The target was a nuclear transport factor 2 family protein from a Chloroflexota bacterium, possibly a single domain of it. Its site combined a helical face, several strands and the adjoining loops.

Target sequence: MPIDEQELIDLQNDWMDAWQRQDRARLEVILAPEFTLTSARTDQLVDRAEWLRLLDAVKAESFAYSEFRIDVFGDAAVVRSRLTQVATVGDQRWDATFALTDVWIRRHGRWQVVARHSSNPPSQAFTD

Starting nanobody: EVQLVESGGGLVQAGGSLRLSCVASGITVSSGLLAWYRQPPGNERDWVATIGGFMIIYADSVKGRFTVSRDNAKNTLYLQMNSLEPEDTATYYCWDAYTNIWGQGTLVTVSS

Backbone model:
């Protein structure tokens, strides 16, 4: 496996591990200042500050990535994956699977994530 | 300082539709992690749906019939309820996960 691809896989996991530990300092290193998130499930753009606010209300219980596909274009990378996540908000627990596209940029020898798009897996998107 | 005020409840016949509103002050709905709960008469409060920046999830009992949405210009959370059943009779509350503030509720009665 190429060094950049392994580094990006490690960073994908470190992002979720840091969320689970509520490690804000590490998350601020991983998330680029320009970070935004969009979701097929909502009509809202989520910026870095809003994403970090999740630490105040969401307890990330567990996660697992699968189906990584990584395309590196010099100092940019597109990481596609599937993430299964268990989390708690108030007294409600959810167990959800997301199909993800993450865009990473390398600056000063360090990768940071600049965008995430989150969607439903195809089999869960059909409701007819 | 944070307030959530529900409205739109009332009496409706089974099979009917109703839209509830939750107007927020002291928080911004577009950046919130918000939920609808309901409390049937004589029963415990049940979760209905949650909406945040990247997720909308529904309880199985309402999936396909209820829709949560937000109007950011009006700082308002909505619950569109379709195909109502007598079992949907409850006081409906909105809740903000970040502040742990509840609204006072709005009563929905579904007659057969």
């Amino acid at each position: 496996m190429p060094i950049d691809e392994q580094e990006l896989i490690d960073l994908q996991n470190d992002w979720m591990d840091a969320w689970q530990r509520q490690d804000r300092a590490r998350l601020e290193v991983i998330l680029a200042p320009e970070f935004t998130l969009t979701s097929a499930r909502t009509d809202q753009l989520v910026d870095r500050a809003e994403w970090l606010r999740l630490l105040d209300a969401v307890k990330a219980e567990s996660f697992a990535y699968s189906e990584f596909r990584i395309d590196v274009f010099g100092d940019a990378a597109v990481v596609r994956s599937r993430l299964t996540q268990v989390a708690t908000v108030g007294d409600q627990r959810w167990d959800a699977t997301f199909a993800l596209t993450d865009v990473w940029i390398r600056r000063h020898g360090r990768w940071q994530v600049v965008a995430r798009h989150s969607s439903n897996p195809p089999s869960q998107a059909f409701t007819d | 300082e944070v307030q959530l005020v529900e409205s739109g409840g009332g009496l409706v016949q089974a099979g009917g539709s109703l839209r509830l509103s939750c107007v927020a002050s002291g928080i911004t709905v577009s950046s919130g992690l918000l939920a609808w709960y309901r409390q049937p008469p004589g029963n415990e409060r049940d979760w209905v749906a949650t909406i945040g920046g990247f997720m909308i999830i529904y309880a199985d009992s309402v999936k396909g019939r209820f829709t949560v949405s937000r109007d950011n210009a009006k700082n308002t959370l909505y619950l569109q309820m379709n195909s109502l059943e007598p079992e949907d009779t409850a006081t409906y509350y909105c809740w903000d996960a970040y502040t742990n503030i509840w609204g006072q509720g709005t009563l929905v009665t579904v007659s057969s």

Every structure and binding effect described here was computed rather than measured. Numbering runs sequentially along each chain, not by an antibody scheme.

At the start, the binder's CDR1 (around position 31) met target Gln44, Glu50 and Val89. CDR2 (around 54) spanned target Leu37, Thr42 and Trp94, while CDR3 (around 97) lay against target Arg53, Ala57 and Val89. Each round edited the parent, the best design so far. Below, edited residues are the binder's and their contact partners are the target's.

## Round 1

The variant with Ser31 to Asp, Leu33 to Phe and Ile57 to Leu was predicted to lose affinity. Phe33 reached beyond Val89 to Leu54, Ala57 and Val58, and Leu57 still met Trp94. However, Asp31 put a negative charge beside Glu50, a plausible cost, and binder Gly53 lost its backbone hydrogen bond to Thr42. The parent stayed.

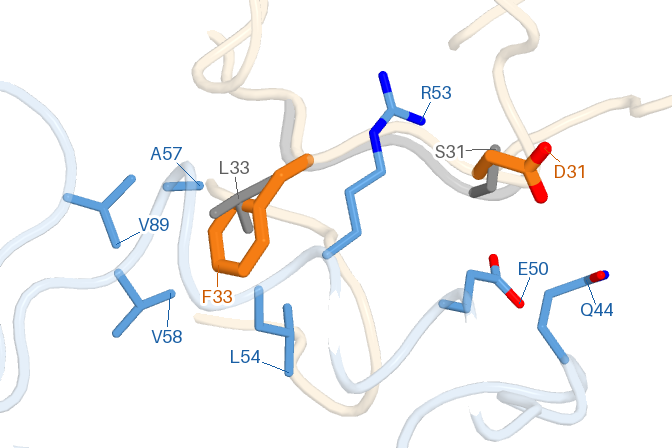
Leu33 to Phe and Ser31 to Asp near target Glu50, Leu54 and Val89, with old side chains gray, new ones orange and target residues blue. These views use one predicted model apiece and draw its polar contacts as dashes; the text counts only contacts that most of the models share.

## Round 2

Were the binder to take on Ser30 to Phe, Ser31 to Pro and Phe54 to Pro, the predicted result would be a large loss of binding. The discarded variant could not be placed reliably. Binder Phe54 had rested against Leu37, Leu54 and Phe98, and prolines may have both removed that packing and distorted the loops.

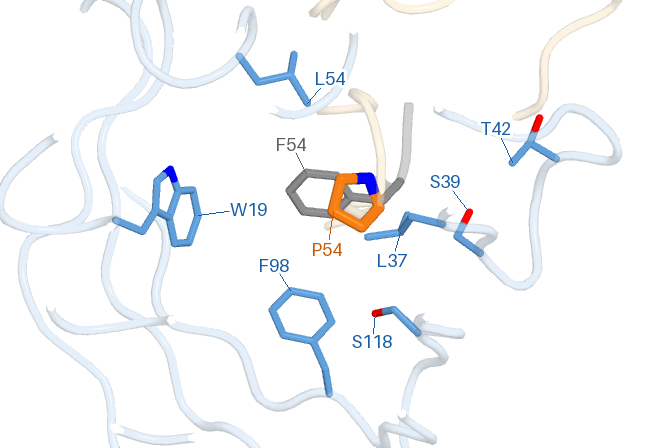
Phe54 to Pro beside target Leu37, Leu54 and Phe98.

## Round 3

From what the model said, Ser31 to Val, Phe54 to His and Tyr98 to Phe likely diminished binding greatly. No dependable pose emerged, so contacts could not explain the result, and the edits were dropped.

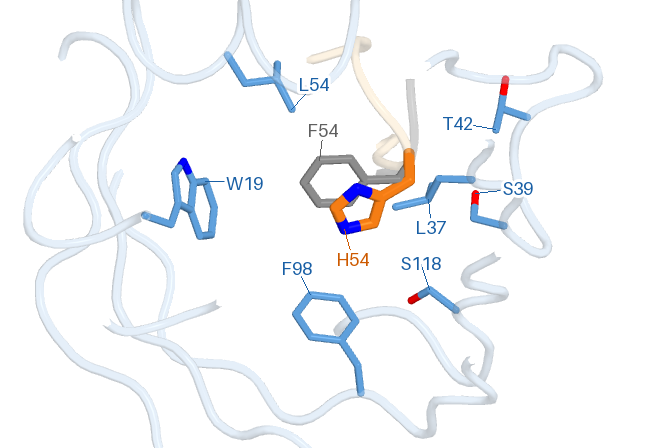
Phe54 to His near target Trp19, Leu37 and Phe98.

## Round 4

The variant with Ser30 to Leu, Gly53 to Leu and Ile56 to Trp was expected to lose affinity. Leu53 found hydrophobic partners in Val46 and Leu54, but backbone hydrogen bonds to Gln44, Thr42 and Ser39 disappeared, and Trp56 kept only Arg41. The added packing perhaps failed to repay those losses. The parent remained.

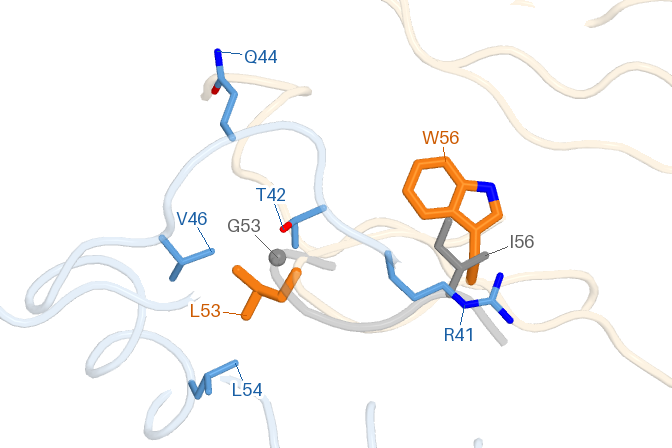
Gly53 to Leu and Ile56 to Trp near target Arg41, Val46 and Leu54.

## Round 5

With Ser30 to Tyr, Met55 to Phe and Tyr98 to Phe, the predicted result was an improvement in binding. Tyr30 traded a backbone bond to Gln44 for packing against it and a hydrogen bond to Leu45's backbone, a good use of a polar ring. Phe55 kept Trp94, while binder Phe98 kept Arg53 and Ala57 but left Asp56. This became the parent.

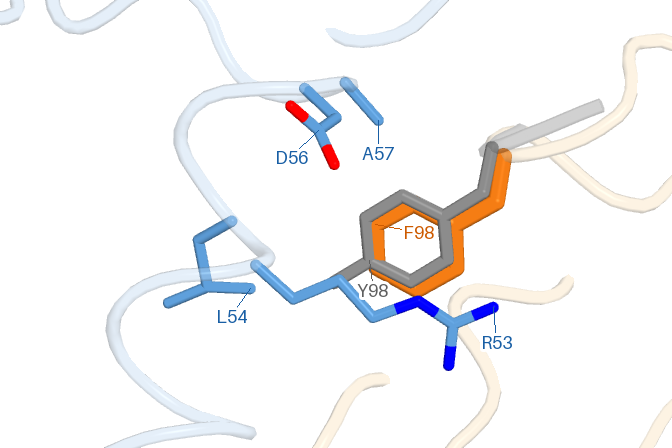
Tyr98 to Phe beside target Arg53, Asp56 and Ala57.

## Round 6

According to the model, Gly53 to Phe and Ile57 to Phe likely enhanced binding. Where glycine had offered only backbone, Phe53 lay against Leu37, Val46, Trp51 and Leu54, apparently filling a hydrophobic hollow. Phe57 added Ala96 to its Trp94 contact, and the binder's framework gained hydrogen bonds to Arg41 and Asp43. Both edits were carried forward.

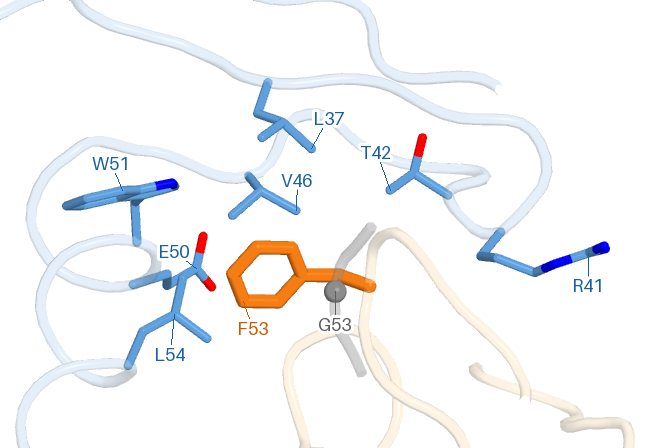
Gly53 to Phe among target Leu37, Val46, Trp51 and Leu54.

## Round 7

The variant with Gly52 to Asn, Phe54 to Tyr and Phe57 to Thr was predicted to lose much of its affinity. Asn52 reached Trp94, and Tyr54 added Leu37 and Ser118. The small Thr57, however, gave up Trp94 and Ala96 and only grazed Gln92, the clearest loss. The parent was retained.

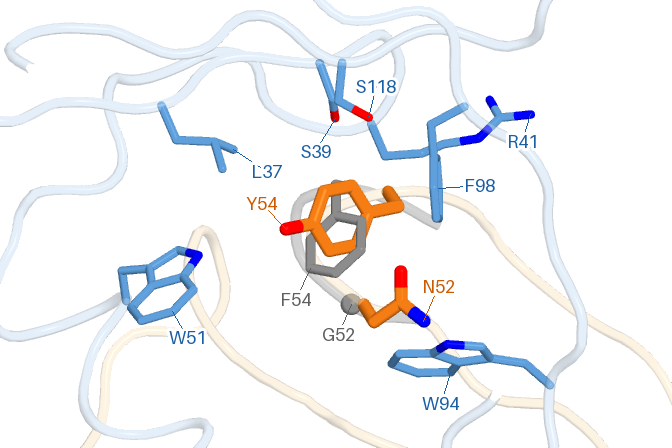
Phe54 to Tyr and Gly52 to Asn near target Leu37, Trp94 and Ser118.

## Round 8

Were the binder to adopt Ser31 to Asn, Phe54 to Gln and Ile56 to Leu, computed binding would improve. Asn31 kept the hydrogen bond to Glu50 and added a backbone bond to Arg53. Gln54 exchanged target Phe98 for Leu37, and Leu56 stayed on Arg41. Binder Phe53 left Leu37, Ser39 and Trp51 but formed backbone bonds to Thr42 and Gln44, suggesting a reseated loop. This became the parent.

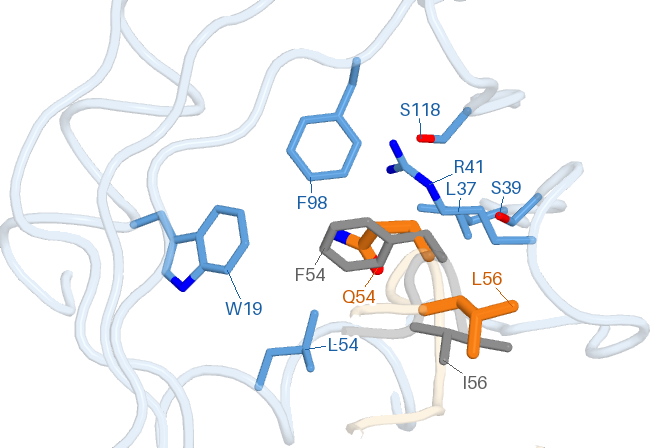
Phe54 to Gln and Ile56 to Leu near target Leu37, Arg41 and Phe98.

## Round 9

By the model's account, Asn31 to Asp, Gln54 to His and Phe98 to Tyr likely weakened binding sharply. Asp31 formed a salt bridge with Arg53, but replaced a hydrogen bond to Glu50 with probable charge repulsion. His54 moved from Leu37 to Leu54 and Phe98, while Tyr98 kept the same partners. None was carried forward.

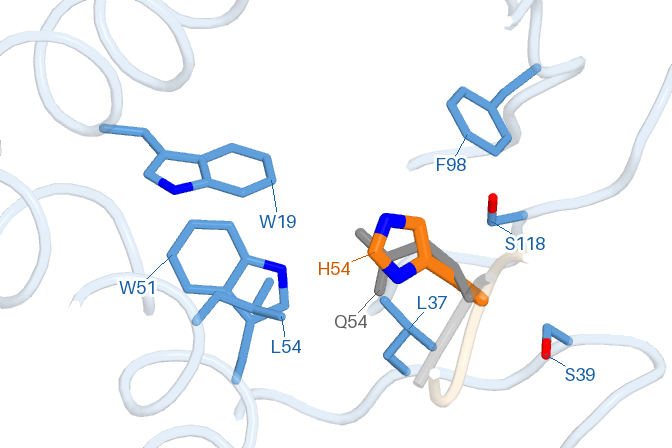
Gln54 to His near target Leu37, Leu54 and Phe98.

## Round 10

The variant with Phe55 to Asn and Phe57 to Trp was predicted to lose affinity. Polar Asn55 let go of Trp94, and the bulkier Trp57 held Trp94 but lost Ala96 and Phe98, probably covering this nonpolar patch less well. Binder Tyr30 also lost its hydrogen bonds. The parent stayed.

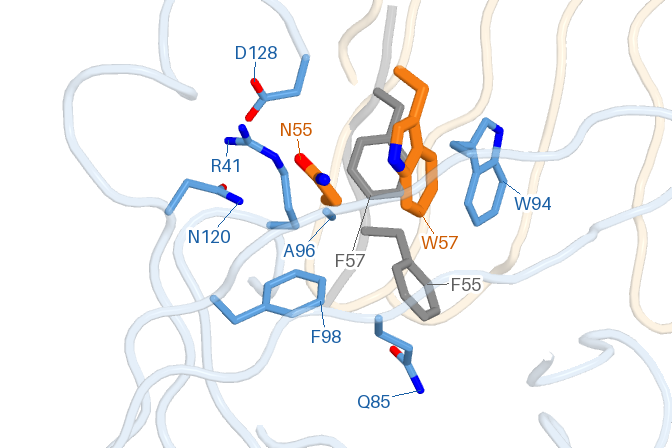
Phe55 to Asn and Phe57 to Trp beside target Trp94, Ala96 and Phe98.

## Round 11

With Phe53 to Leu, Phe55 to Ile and Phe57 to Ala, the expected result was a loss of binding. Leu53 preserved the backbone bonds but no longer reached Glu50, Ile55 lost target Phe98, and Ala57 of the binder merely brushed Gln92. The smaller side chains presumably buried less surface, and were dropped.

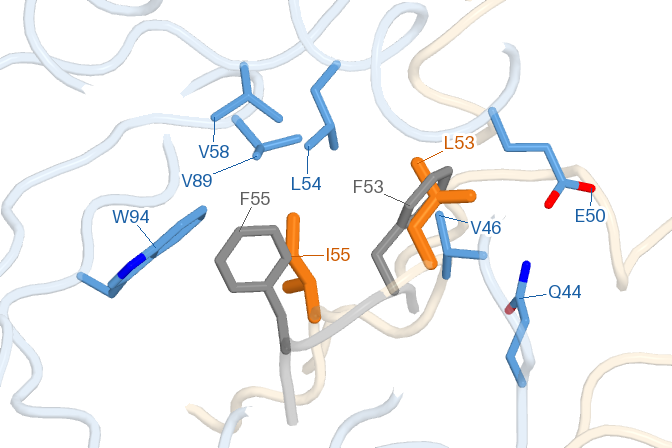
Phe53 to Leu and Phe55 to Ile near target Val46, Glu50 and Trp94.

## Round 12

From what the model said, Leu33 to Arg and Phe53 to Asn likely diminished binding severely. The pose was too uncertain to read. Charged and polar groups had replaced residues facing Val89, Val46 and Leu54, where shedding water would probably be costly. The parent remained.

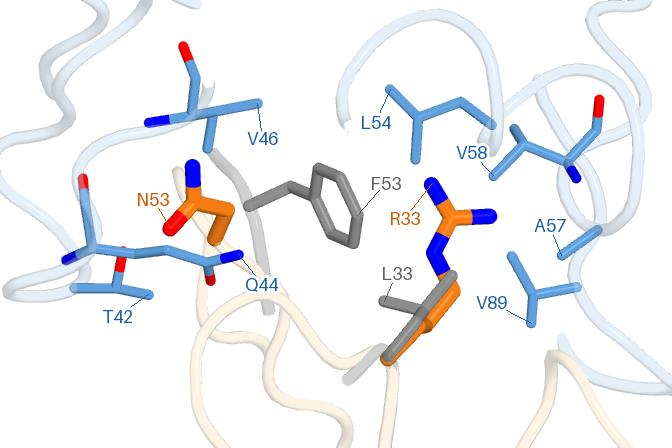
Phe53 to Asn and Leu33 to Arg, laid onto the earlier design's pose, near target Val46, Leu54 and Val89.

## Round 13

The variant with Trp95 to Gly and Phe98 to Val was predicted to suffer a large drop in affinity. Gly95 had nothing to replace the indole's packing on Val89 and Gly90, and Val98 kept Ala57 but fell short of Arg53. Binder Tyr30 lost its hydrogen bonds too. Both edits were discarded.

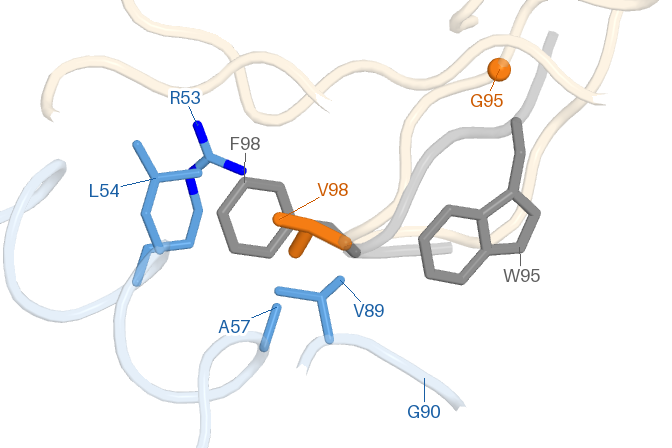
Phe98 to Val and Trp95 to Gly near target Arg53, Ala57 and Val89.

## Round 14

Were the binder to take on Gly32 to Ala, Phe53 to Trp and Phe57 to Leu, the modelled result would be a large loss of binding. Trp53 reached Trp51 but lost the backbone bonds to Thr42 and Gln44, perhaps through its bulk. Leu57 scarcely met Trp94, and Ala32 had no stable partner. The parent stayed.

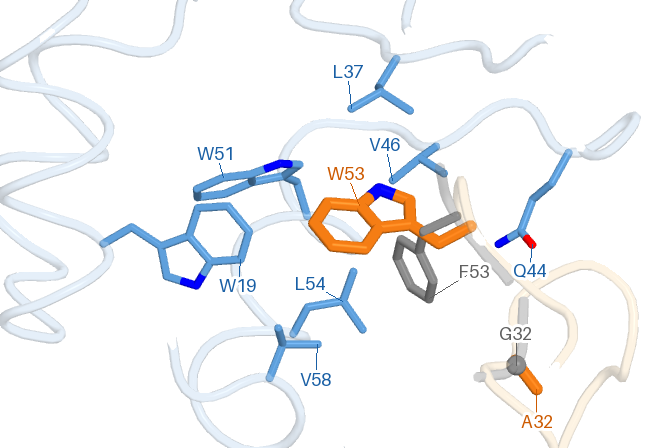
Phe53 to Trp and Gly32 to Ala near target Gln44, Val46 and Trp51.

## Round 15

According to the model, Asn31 to Lys, Leu56 to Tyr and Trp95 to Phe likely reduced binding greatly. Lys31 made a salt bridge with Glu50, and Tyr56 left Arg41 to hydrogen-bond with Asn120. Those gains apparently could not offset Phe95 losing Val89 and Gly90, along with broken bonds to Thr42, Gln44 and Leu45. The edits were dropped.

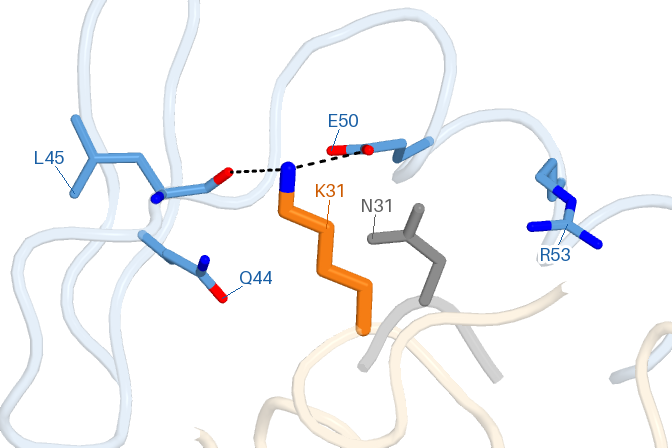
Asn31 to Lys near target Gln44, Glu50 and Arg53.

## Round 16

The variant with Ile51 to Thr, Gln54 to Tyr and Phe55 to Leu was predicted to gain affinity, and became the parent. Tyr54 left Leu37 to pack against Trp19, Leu54, Gln85 and Phe98, hydrogen-bonding to Gln85 and, through its backbone, to Arg41. Thr51 and Leu55 each made less contact than before. Tyrosine had also appeared in round 7, without these bonds, so its value probably depended on its neighbors.

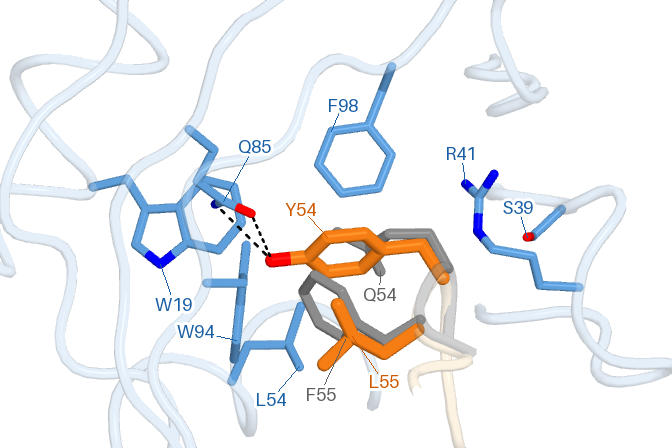
Gln54 to Tyr and Phe55 to Leu near target Trp19, Gln85, Trp94 and Phe98.

## Round 17

With Phe57 to Ile, Ala97 to Ser and Phe98 to Leu, the predicted result was a large loss of binding. Ile57 kept Trp94 but lost Gln92 and Ala96, Leu98 lost target Ala57, and Ser97 remained marginal. Branched chains seemed to cover these surfaces less fully than flat rings. The parent was retained.

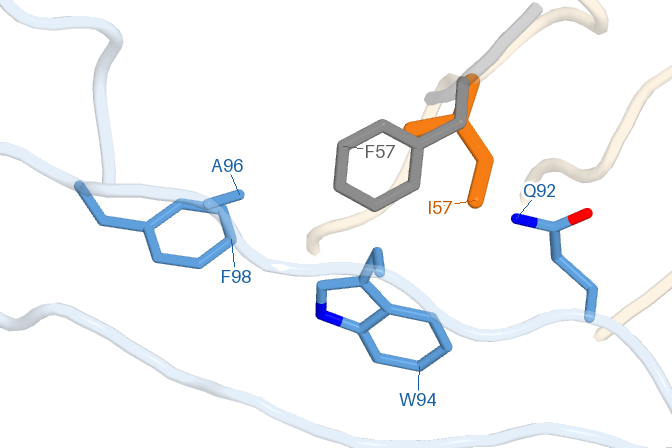
Phe57 to Ile beside target Gln92, Trp94 and Ala96.

## Round 18

By the model's account, Tyr54 to Leu, Leu56 to Gly and Phe57 to Trp likely diminished binding greatly. The new leucine met Leu37 and target Leu54 but lacked tyrosine's hydrogen bonds and aromatic partners. Gly56 hardly reached Arg41, and Trp57 traded Gln92 and Ala96 for Val89. The parent stayed.

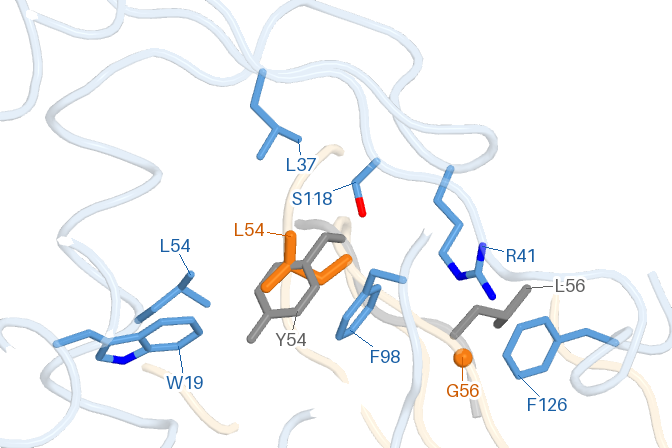
Tyr54 to Leu and Leu56 to Gly near target Trp19, Leu37 and Arg41.

## What the predictions favor

The best design came from round 16 and retained edits from rounds 5, 6 and 8. It had a confidently modelled interface and was predicted to bind far better than the start.

Final nanobody: EVQLVESGGGLVQAGGSLRLSCVASGITVYNGLLAWYRQPPGNERDWVATTGFYLLFYADSVKGRFTVSRDNAKNTLYLQMNSLEPEDTATYYCWDAFTNIWGQGTLVTVSS

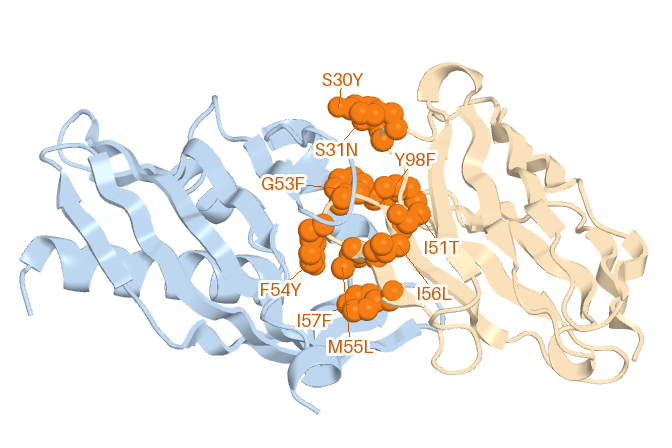
The final complex, with the target pale blue, the binder pale orange and side chains that differ from the start as orange spheres.

Because edits came in groups, individual preferences are inferences. The predictions favored an aromatic CDR2: Phe53 against target Val46 and Leu54, Tyr54 reaching target Trp19 and Gln85, and Phe57 across target Trp94 and Ala96. Between them, they favored a nonpolar residue such as Leu at 55 and leucine at 56 against target Arg41.

In CDR1, they favored Tyr30 along the target's Gln44 and Leu45, neutral Asn31 beside target Glu50, and Leu33 on target Val89. In CDR3, Trp95 covered target Val89 and Gly90, and Phe98 lay on target Arg53 and Ala57. The predictions argued against charge at binder position 31, shrinking 95 or 98, replacing the phenylalanines at 53 and 57, and adding bulk at the expense of hydrogen bonds to the target's loop from Arg41 to Leu45.